# Nanobody interface with an NlpC/P60 domain-containing protein

The target is an NlpC/P60 domain-containing protein from Pseudomonadota, possibly a single domain of it: MRALILSEARSWIGTPYHHQMSVKGAGCDCLGLVRGVWRALCGPEPEVLPPYAPDWSERTGIDTLSAAAGRWLVPLEALHARPGDVLLFRYAPNGFARHCAILSEPDRILHAWRGQSVCETALGPFWRRRISGAYAFPQN

The starting binder is a nanobody (VHH): QLQLVESGGGLVQAGGSMRLSCAASGSITYPVFGWHRQAPGKQRELVAAIGNRVAVYDDSVKGRFTISRDNTKNTVYLQMNSLKVEDTAVYYCARGLSLVTNEYYWGQGTQVTVSS

A model of the two together, with the target as the first chain:
């Protein structure tokens, strides 16, 4: 059923970047894309996310994005990630997760990145060395 | 405990139509179902899949087949129109258990035979 995830995620291509938004065609951030795919695949979101600032994890000392991923999704080893899985990324080696994307092909990701509409880009060395977690959408 | 039961298969002439049904046992509504098929001597392939608000189709059936669901009956349908001899296969309903382990529940299958 990974084809459903990828079909939905690709339908978000061109959605403009807007912080904390998740409305296909109108606006989303990186998490907003994953939330939109969740709703199309699984149904209602399991929780209402609180408002967040760009530095929210550092200010709180909690890796909030990784914690949410662990509640919504099924964790897996990054080496076993396949198209349709969610990747989390950190910018600093010991930092918290700051970005997320959907793996679209073994070497490509779908994401909304700072000021850019949802697009598909290479999963190159920059992103690969920054992977901090991998997760599958739940089936049951 | 959980079972998928396909029905509606049979013999049909090319150009004809047929509707397959897949009833899931129990009272639990599942968000994701798929129809797969296996022709003689070929590997099982995805035909169509449906989620909460999304559906996908193999390119060979787009425009001819429609997947739909009735959650009140916990049943998924495959409407097959403009059938071709190449559509001859055993059709299986599937429900994914885990994307991590790639495990599925499969129905027993229903034969669809398209004659020219």
């Amino acid at each position: 059923m990974r084809a459903l995830i990828l079909s939905e995620a690709r339908s978000w291509i061109g959605t403009p970047y807007h912080h904390q938004m998740s409305v296909k065609g109108a606006g989303c951030d990186c998490l907003g894309l994953v939330r939109g795919v969740w709703r199309a695949l699984c149904g209602p979101e399991p929780e209402v996310l609180p408002p967040y600032a760009p530095d929210w994890s550092e200010r709180t000392g909690i890796d909030t994005l990784s914690a949410a991923a662990g509640r919504w999704l099924v964790p897996l080893e990054a080496l076993h990630a396949r198209p349709g899985d969610v990747l989390l990324f950190r910018y600093a080696p010991n930092g918290f997760a700051r970005h997320c994307a959907i793996l679209s092909e073994p070497d490509r990701i779908l994401h909304a990145w700072r000021g850019q509409s949802v697009c598909e880009t290479a999963l190159g060395p920059f992103w690969r060395r920054r992977i901090s977690g991998a997760y599958a959408f739940p089936q049951n | 405990q959980l079972q998928l039961v396909e029905s509606g298969g049979g013999l049909v002439q090319a150009g004809g139509s047929m509707r397959l049904s897949c009833a899931a046992s129990g009272s639990i509504t599942y968000p994701v179902f798929g129809w797969h098929r296996q022709a003689p001597g070929k590997q099982r392939e995805l035909v169509a899949a449906i989620g909460n608000r999304v559906a996908v189709y193999d390119d060979s059936v787009k425009g001819r087949f429609t997947i739909s669901r009735d959650n009140t009956k916990n049943t998924v349908y495959l409407q097959m129109n403009s059938l071709k001899v190449e559509d001859t296969a055993v059709y299986y309903c599937a429900r994914g258990l885990s994307l991590v382990t790639n495990e599925y529940y499969w129905g027993q299958g229903t034969q669809v035979t398209v004659s020219s």

The site brings together the target's N-terminal M1 and first helix, a helix end around R39 to G43, loop residues V74 and R82, and the C-terminal tail from A136 to N140. Numbering runs sequentially along each chain, with no antibody scheme, and edited positions always belong to the binder.

Every verdict on binding, like every structure here, comes from prediction rather than measurement. Each trial edits the parent sequence, meaning the best design so far, and is compared with it.

## CDR2 and the neighbouring loops

Trial 1 makes three CDR2 edits: A to Y at position 49, G to I at position 51 and N to M at position 52. A49 rests on target L4, G51 grazes target L4, A40 and L41, and N52 hydrogen-bonds to the target backbone from R39 to L41. When it comes to these edits, predicted binding gets much worse. No reliable pose emerges, but larger side chains may crowd a loop that lies close against the target.

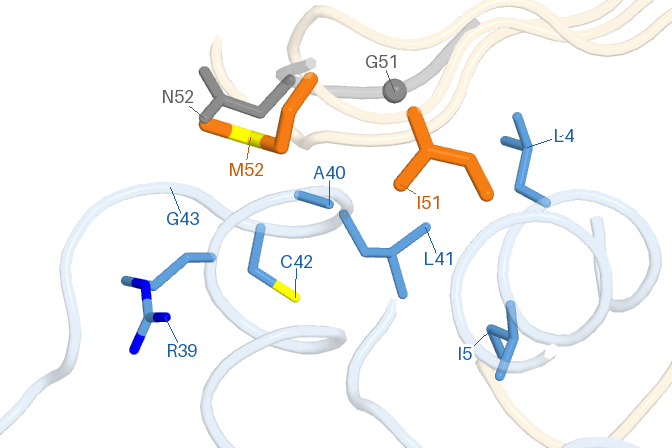
N to M at position 52 and G to I at position 51, overlaid on the earlier pose near target L4 and R39 to G43, with old side chains gray, new ones orange and target residues blue. Dashes in these pictures mark polar contacts in a single prediction; the discussion ignores those that don't recur across predictions.

Trial 2 changes P to Y at position 31 in CDR1 and V to L at position 56 in CDR2. P31 touches target C42, and V56 lies against target A3 and L4. The variant is dropped, as it is predicted to bind worse. L56 keeps the same partners, while Y31 meets target Q139. Binder Y30 gains contacts, but binder A49 leaves target L4 and binder R95 loses its hydrogen bond to target N140, suggesting a less favorable seating.

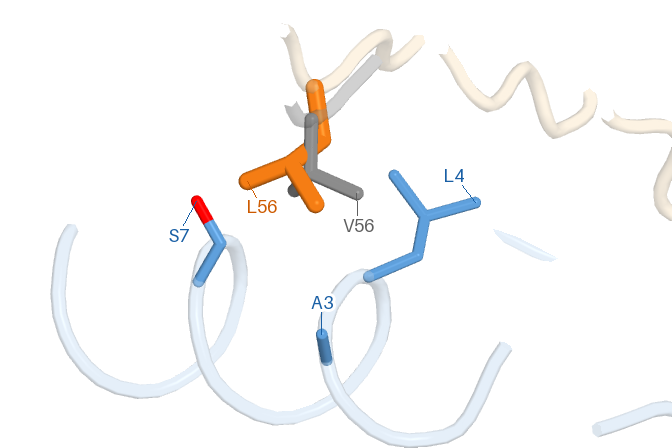
V to L at position 56, beside target A3, L4 and S7.

Trial 3 combines P to F at position 31, A to I at position 49 and L to E at position 99. P31 and A49 contact target C42 and L4 respectively, and L99, in CDR3, sits among target R2, F137 and Q139. For predicted binding, the combination is harmful. Its placement is uncertain, though burying a charge in place of leucine could contribute.

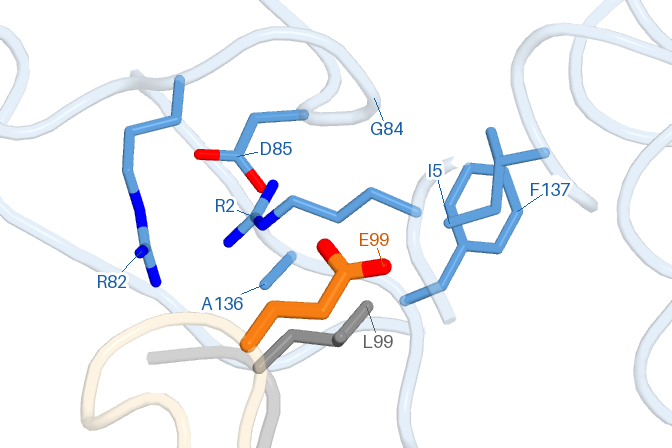
L to E at position 99, overlaid on the earlier pose near target R2, I5, R82 and F137.

Trial 4 changes G to Y at position 51, V to F at position 54 and V to Q at position 100. G51 skims target L4 and A40, V54 presses on both, and V100 meets target V74 and L76. When these edits enter the parent sequence, modelled binding is greatly weakened. There is no dependable structure to inspect. Two rings may overfill the space under CDR2, and glutamine may suit the nonpolar patch poorly.

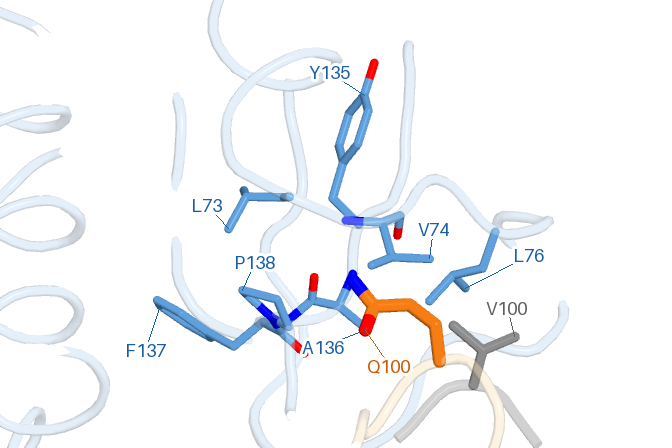
V to Q at position 100, overlaid on the earlier pose near target V74, L76 and F137.

Trial 5 takes V to L at position 56 alone, lengthening the side chain that covers target A3 and L4. With this edit, predicted binding gets worse. L56 touches the same residues, and binder N52 adds a contact with target L41, so the contacts do not explain the loss.

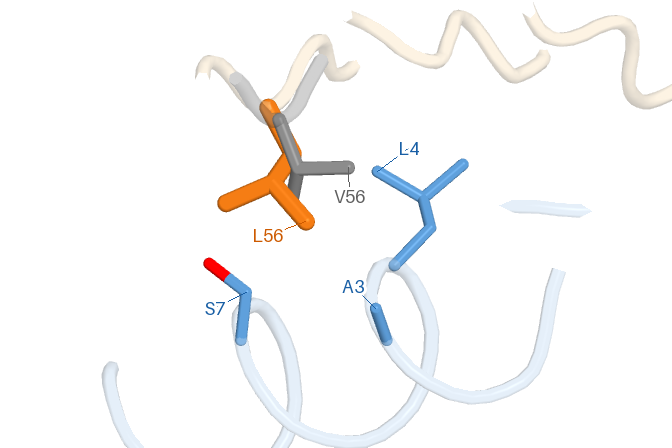
V to L at position 56, facing target A3, L4 and S7.

## CDR3 and CDR1 at the target's termini

Trial 6 changes L to F at position 99. The leucine lies against target R2, F137 and Q139, while its backbone hydrogen-bonds to target R2 and R82. This variant is a keeper: it is predicted to bind better and becomes the parent sequence. F99 retains those interactions and also reaches target M1 and I5, although binder V100 lets go of target L76. The ring probably fills the largely hydrophobic hollow between the target's termini more completely.

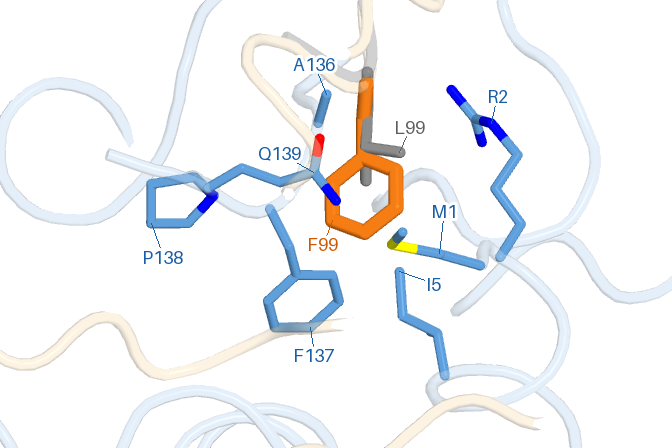
L to F at position 99, among target M1, R2, I5, F137 and Q139.

Trial 7 changes Y to R at position 30, P to M at position 31 and N to D at position 102. Y30 has no consistent partner, P31 touches target C42, and N102 only brushes target R82. For predicted binding, the set is beneficial, and all three edits are carried forward. D102 forms salt bridges with target R2 and R82, while M31 and the backbone of R30 engage target N140. The hydrogen bond from binder R95 shifts from the backbone of target Q139 to that of N140. An acid beside two arginines is plausible chemistry, but no edit is isolated.

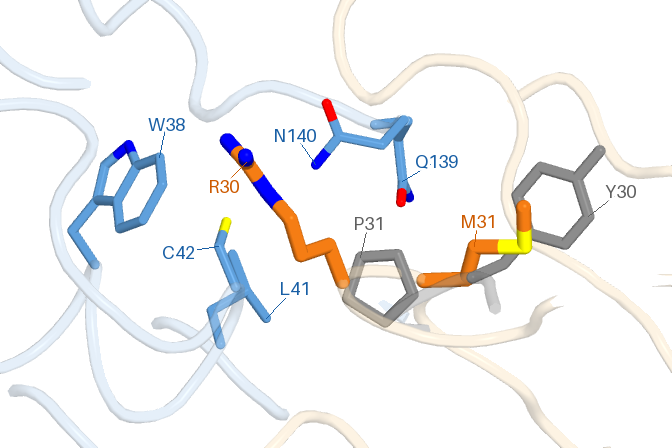
P to M at position 31 and Y to R at position 30, near target C42, Q139 and N140.

Trial 8 changes R to T at position 95 and F to Q at position 99. R95 hydrogen-bonds to the backbone of target N140, and F99 fills the hollow lined by target M1, I5, L41 and F137. When the pair is introduced, computed binding is sharply weakened. Both new residues hydrogen-bond to target Q139, but the ring's hydrophobic contacts disappear, as does a bond from binder Y104 to target M1. The new polar contacts seem a poor exchange.

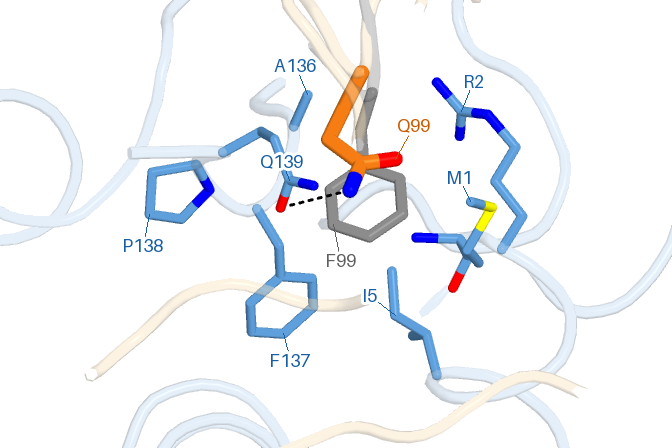
F to Q at position 99, among target R2, I5, F137 and Q139.

## The helix end and the C-terminal tail

Trial 9 changes G to V at position 51, N to W at position 52 and G to Q at position 96. G51 lies near target L4, N52 bonds to the target backbone at R39 to L41, and G96 lightly touches target M1 and Q139. With these edits, predicted binding gets far worse. The model settles on no clear pose. As in trial 1, bulk at positions 51 and 52 may disrupt the backbone pairing.

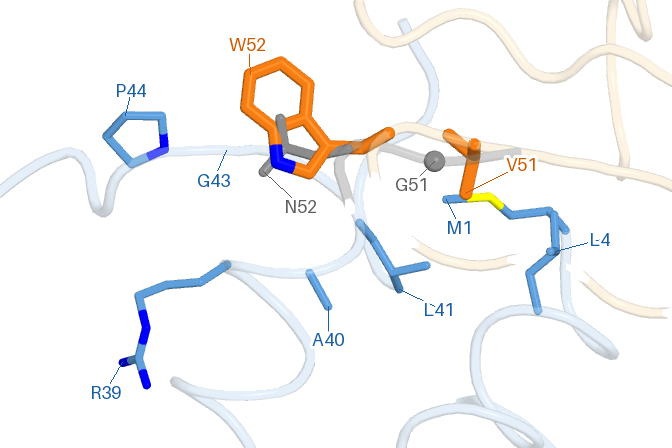
N to W at position 52 and G to V at position 51, near target L4, R39, A40 and L41.

Trial 10 edits CDR1: R to G at position 30, M to L at position 31 and V to I at position 32. R30 and M31 engage target N140, and V32 contacts target M1, L4 and L41. The variant shows no real gain or loss in predicted binding, so the parent sequence stays. G30 gives up the hydrogen bond, L31 still meets target N140, and I32 trades target L4 for Q139. The two conservative swaps probably preserve similar packing.

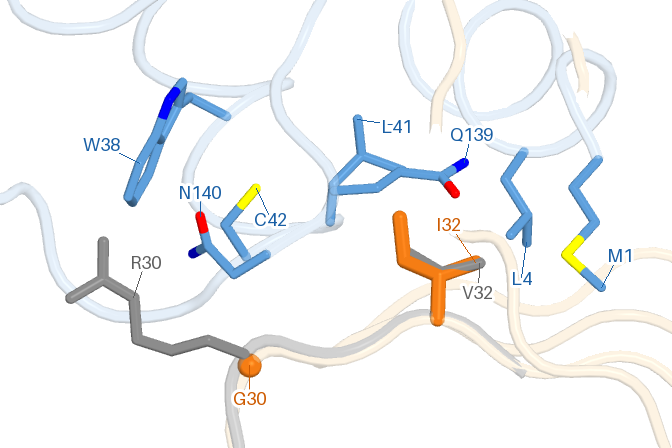
V to I at position 32 and R to G at position 30, near target M1, L41, C42 and N140.

Trial 11 changes M to A at position 31 and L to Y at position 97. M31 leans on target N140, whereas L97 hardly reaches target Q139. For modelled binding, the pair is harmful. A31 has no lasting contact, Y97 remains marginal, and binder R95 loses its bond to target N140. A looser hold on the tail is a likely cause.

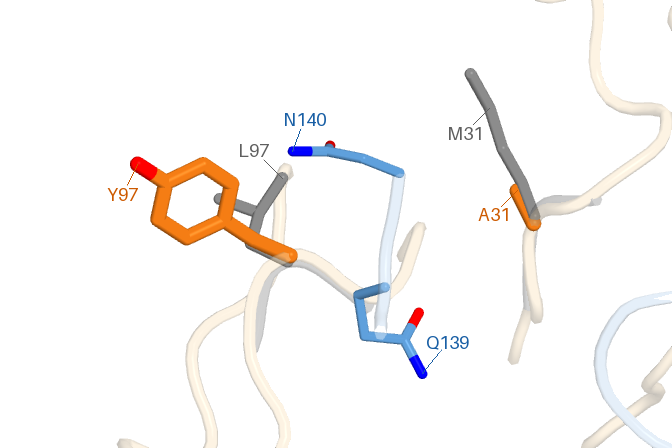
L to Y at position 97 and M to A at position 31, beside target Q139 and N140.

Trial 12 changes V to F at position 54, L to Q at position 97 and F to M at position 99. V54 sits on target L4 and A40, L97 skirts target Q139, and F99 occupies the hollow by target F137. When these edits enter the parent sequence, predicted binding is severely weakened. The pose is unresolved, leaving crowding at 54 and loss of the ring at 99 as possibilities.

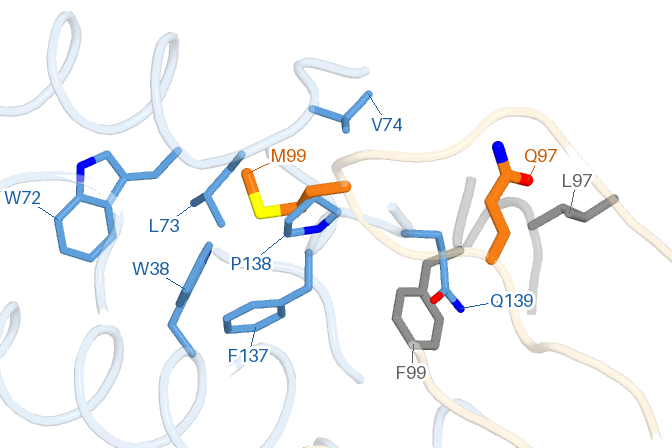
F to M at position 99 and L to Q at position 97, overlaid on the earlier pose near target V74, F137 and Q139.

Trial 13 changes R to G at position 30 and F to Y at position 99. The R30 backbone bonds to target N140, and the partners of F99 include target M1, I5, L41 and F137. Here, predicted binding stays about where it was, and neither edit is adopted. G30 makes only glancing contacts, while Y99 keeps most of the ring's partners, exchanging target L41 for P138. The hollow appears to accept either aromatic residue.

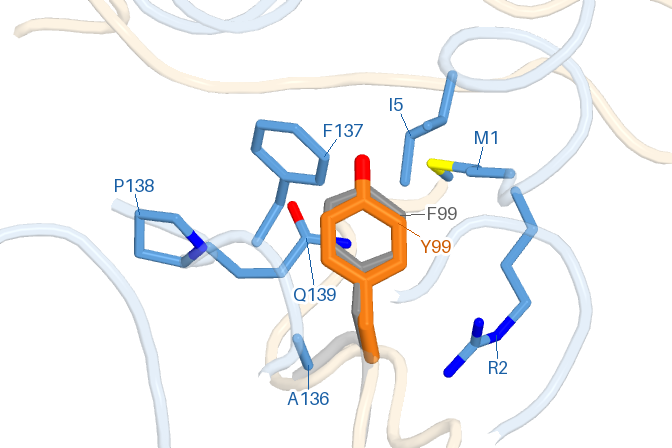
F to Y at position 99, among target M1, I5, F137 and P138.

Trial 14 changes N to D at position 52 and R to L at position 95. The old side chains hydrogen-bond to the target backbone, at R39 and N140 respectively. The variant is dropped, with far worse predicted binding. No trustworthy pose results. Neither new side chain normally donates a hydrogen bond, which could leave the target's backbone oxygens unpartnered.

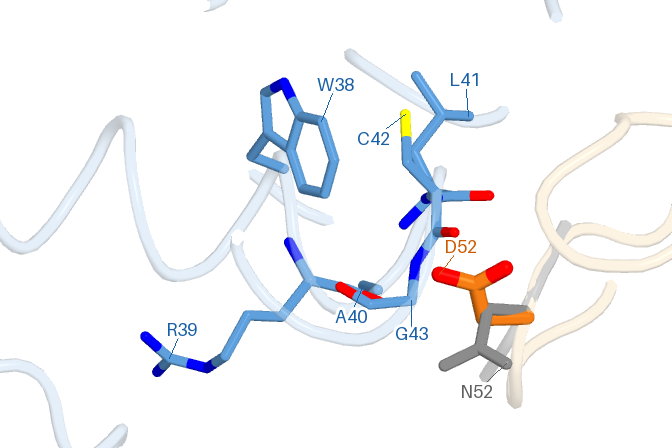
N to D at position 52, overlaid on the earlier pose near target W38 to G43.

## The surface around target M1 and Q139

Trial 15 changes M to V at position 31, S to Y at position 98 and F to V at position 99. M31 contacts target N140, S98 just reaches target Q139, and F99 spans target M1 and F137. For predicted binding, the set is very harmful. The new contacts cannot be assigned, though valine is probably too short to fill the hollow.

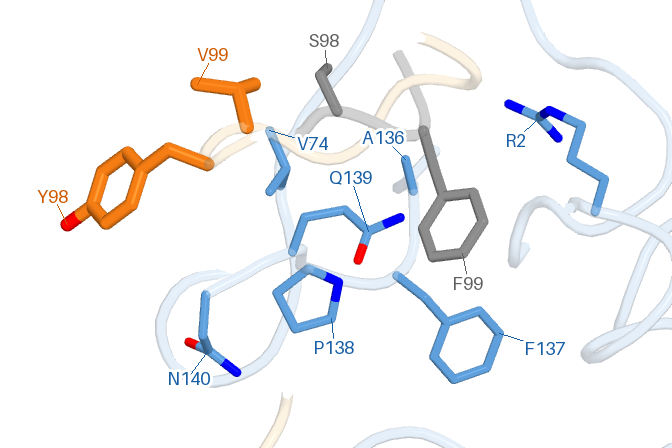
F to V at position 99 and S to Y at position 98, overlaid on the earlier pose near target R2, F137 and Q139.

Trial 16 changes R to G at position 30 and G to L at position 96. R30 bonds through its backbone to target N140, and G96 scarcely meets target M1 and Q139. When the pair is introduced, predicted binding is improved, and this becomes the parent sequence. L96 settles against target M1 and Q139, the backbone of binder V32 bonds to target Q139, and binder A49 reaches target M1. The losses include the bond at position 30, the contact of binder F99 with target M1 and the salt bridge from binder D102 to target R2. Leucine may fill a gap, but it is never tested alone, so the gain belongs to the pair.

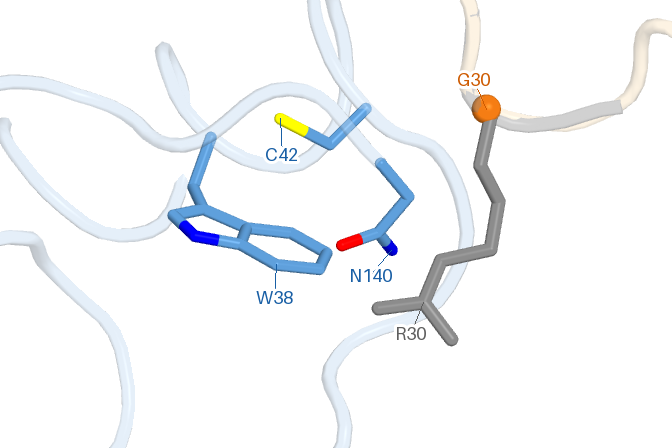
R to G at position 30, near target W38, C42 and N140.

Trial 17 changes F to S at position 33, A to V at position 49 and Y to F at position 104. F33 grazes target M1, Y104 rests on it, and A49 touches target M1 and L4. With these edits, predicted binding gets much worse. V49 and F104 keep their partners and S33 loses only a faint contact, so the contacts explain little. F33 might support the binder's own loops, or valine might be too bulky at 49.

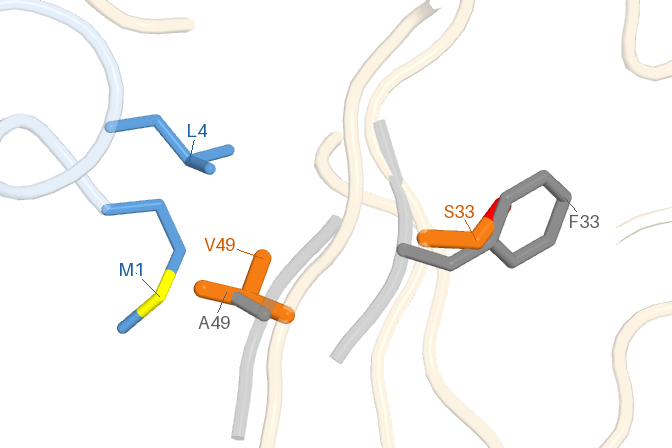
A to V at position 49 and F to S at position 33, beside target M1 and L4.

## The whole interface

The best design comes from trial 16. It carries G30, M31, L96, F99 and D102, has a confidently modelled interface, and is predicted to bind far better than the start.

Its sequence is: QLQLVESGGGLVQAGGSMRLSCAASGSITGMVFGWHRQAPGKQRELVAAIGNRVAVYDDSVKGRFTISRDNTKNTVYLQMNSLKVEDTAVYYCARLLSFVTDEYYWGQGTQVTVSS

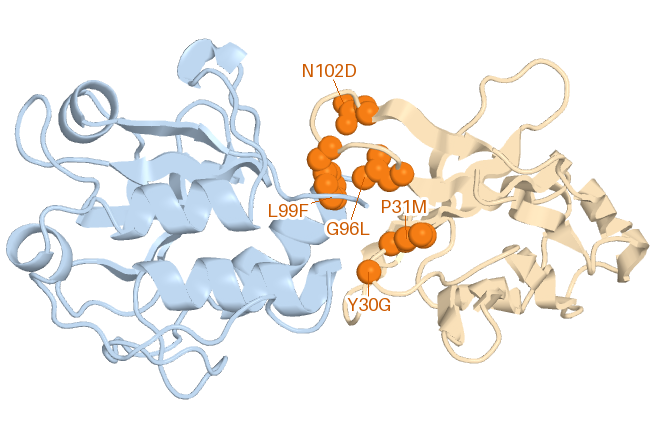
The final complex, with the target pale blue, the binder pale orange and side chains that differ from the start as orange spheres.

The predictions favor an aromatic ring at binder position 99, between the target's first helix and tail. Phenylalanine is the only gain isolated by a single edit, and tyrosine appears tolerated. With less certainty about individual contributions, they favor leucine at 96 against target M1, an acid at 102 beside target R82, and arginine at 95 with methionine or leucine at 31 against target N140. Position 30 needs no side chain.

In CDR2, the predictions favor keeping compact residues: A49, G51, V54 and V56 over target L4, with N52 hydrogen-bonding to the helix end. They disfavor leucine at 56 and, on the evidence of combined edits, added bulk at 49, 51 or 54, loss of the hydrogen-bond donors at 52 and 95, and small or polar nonaromatic residues at 99.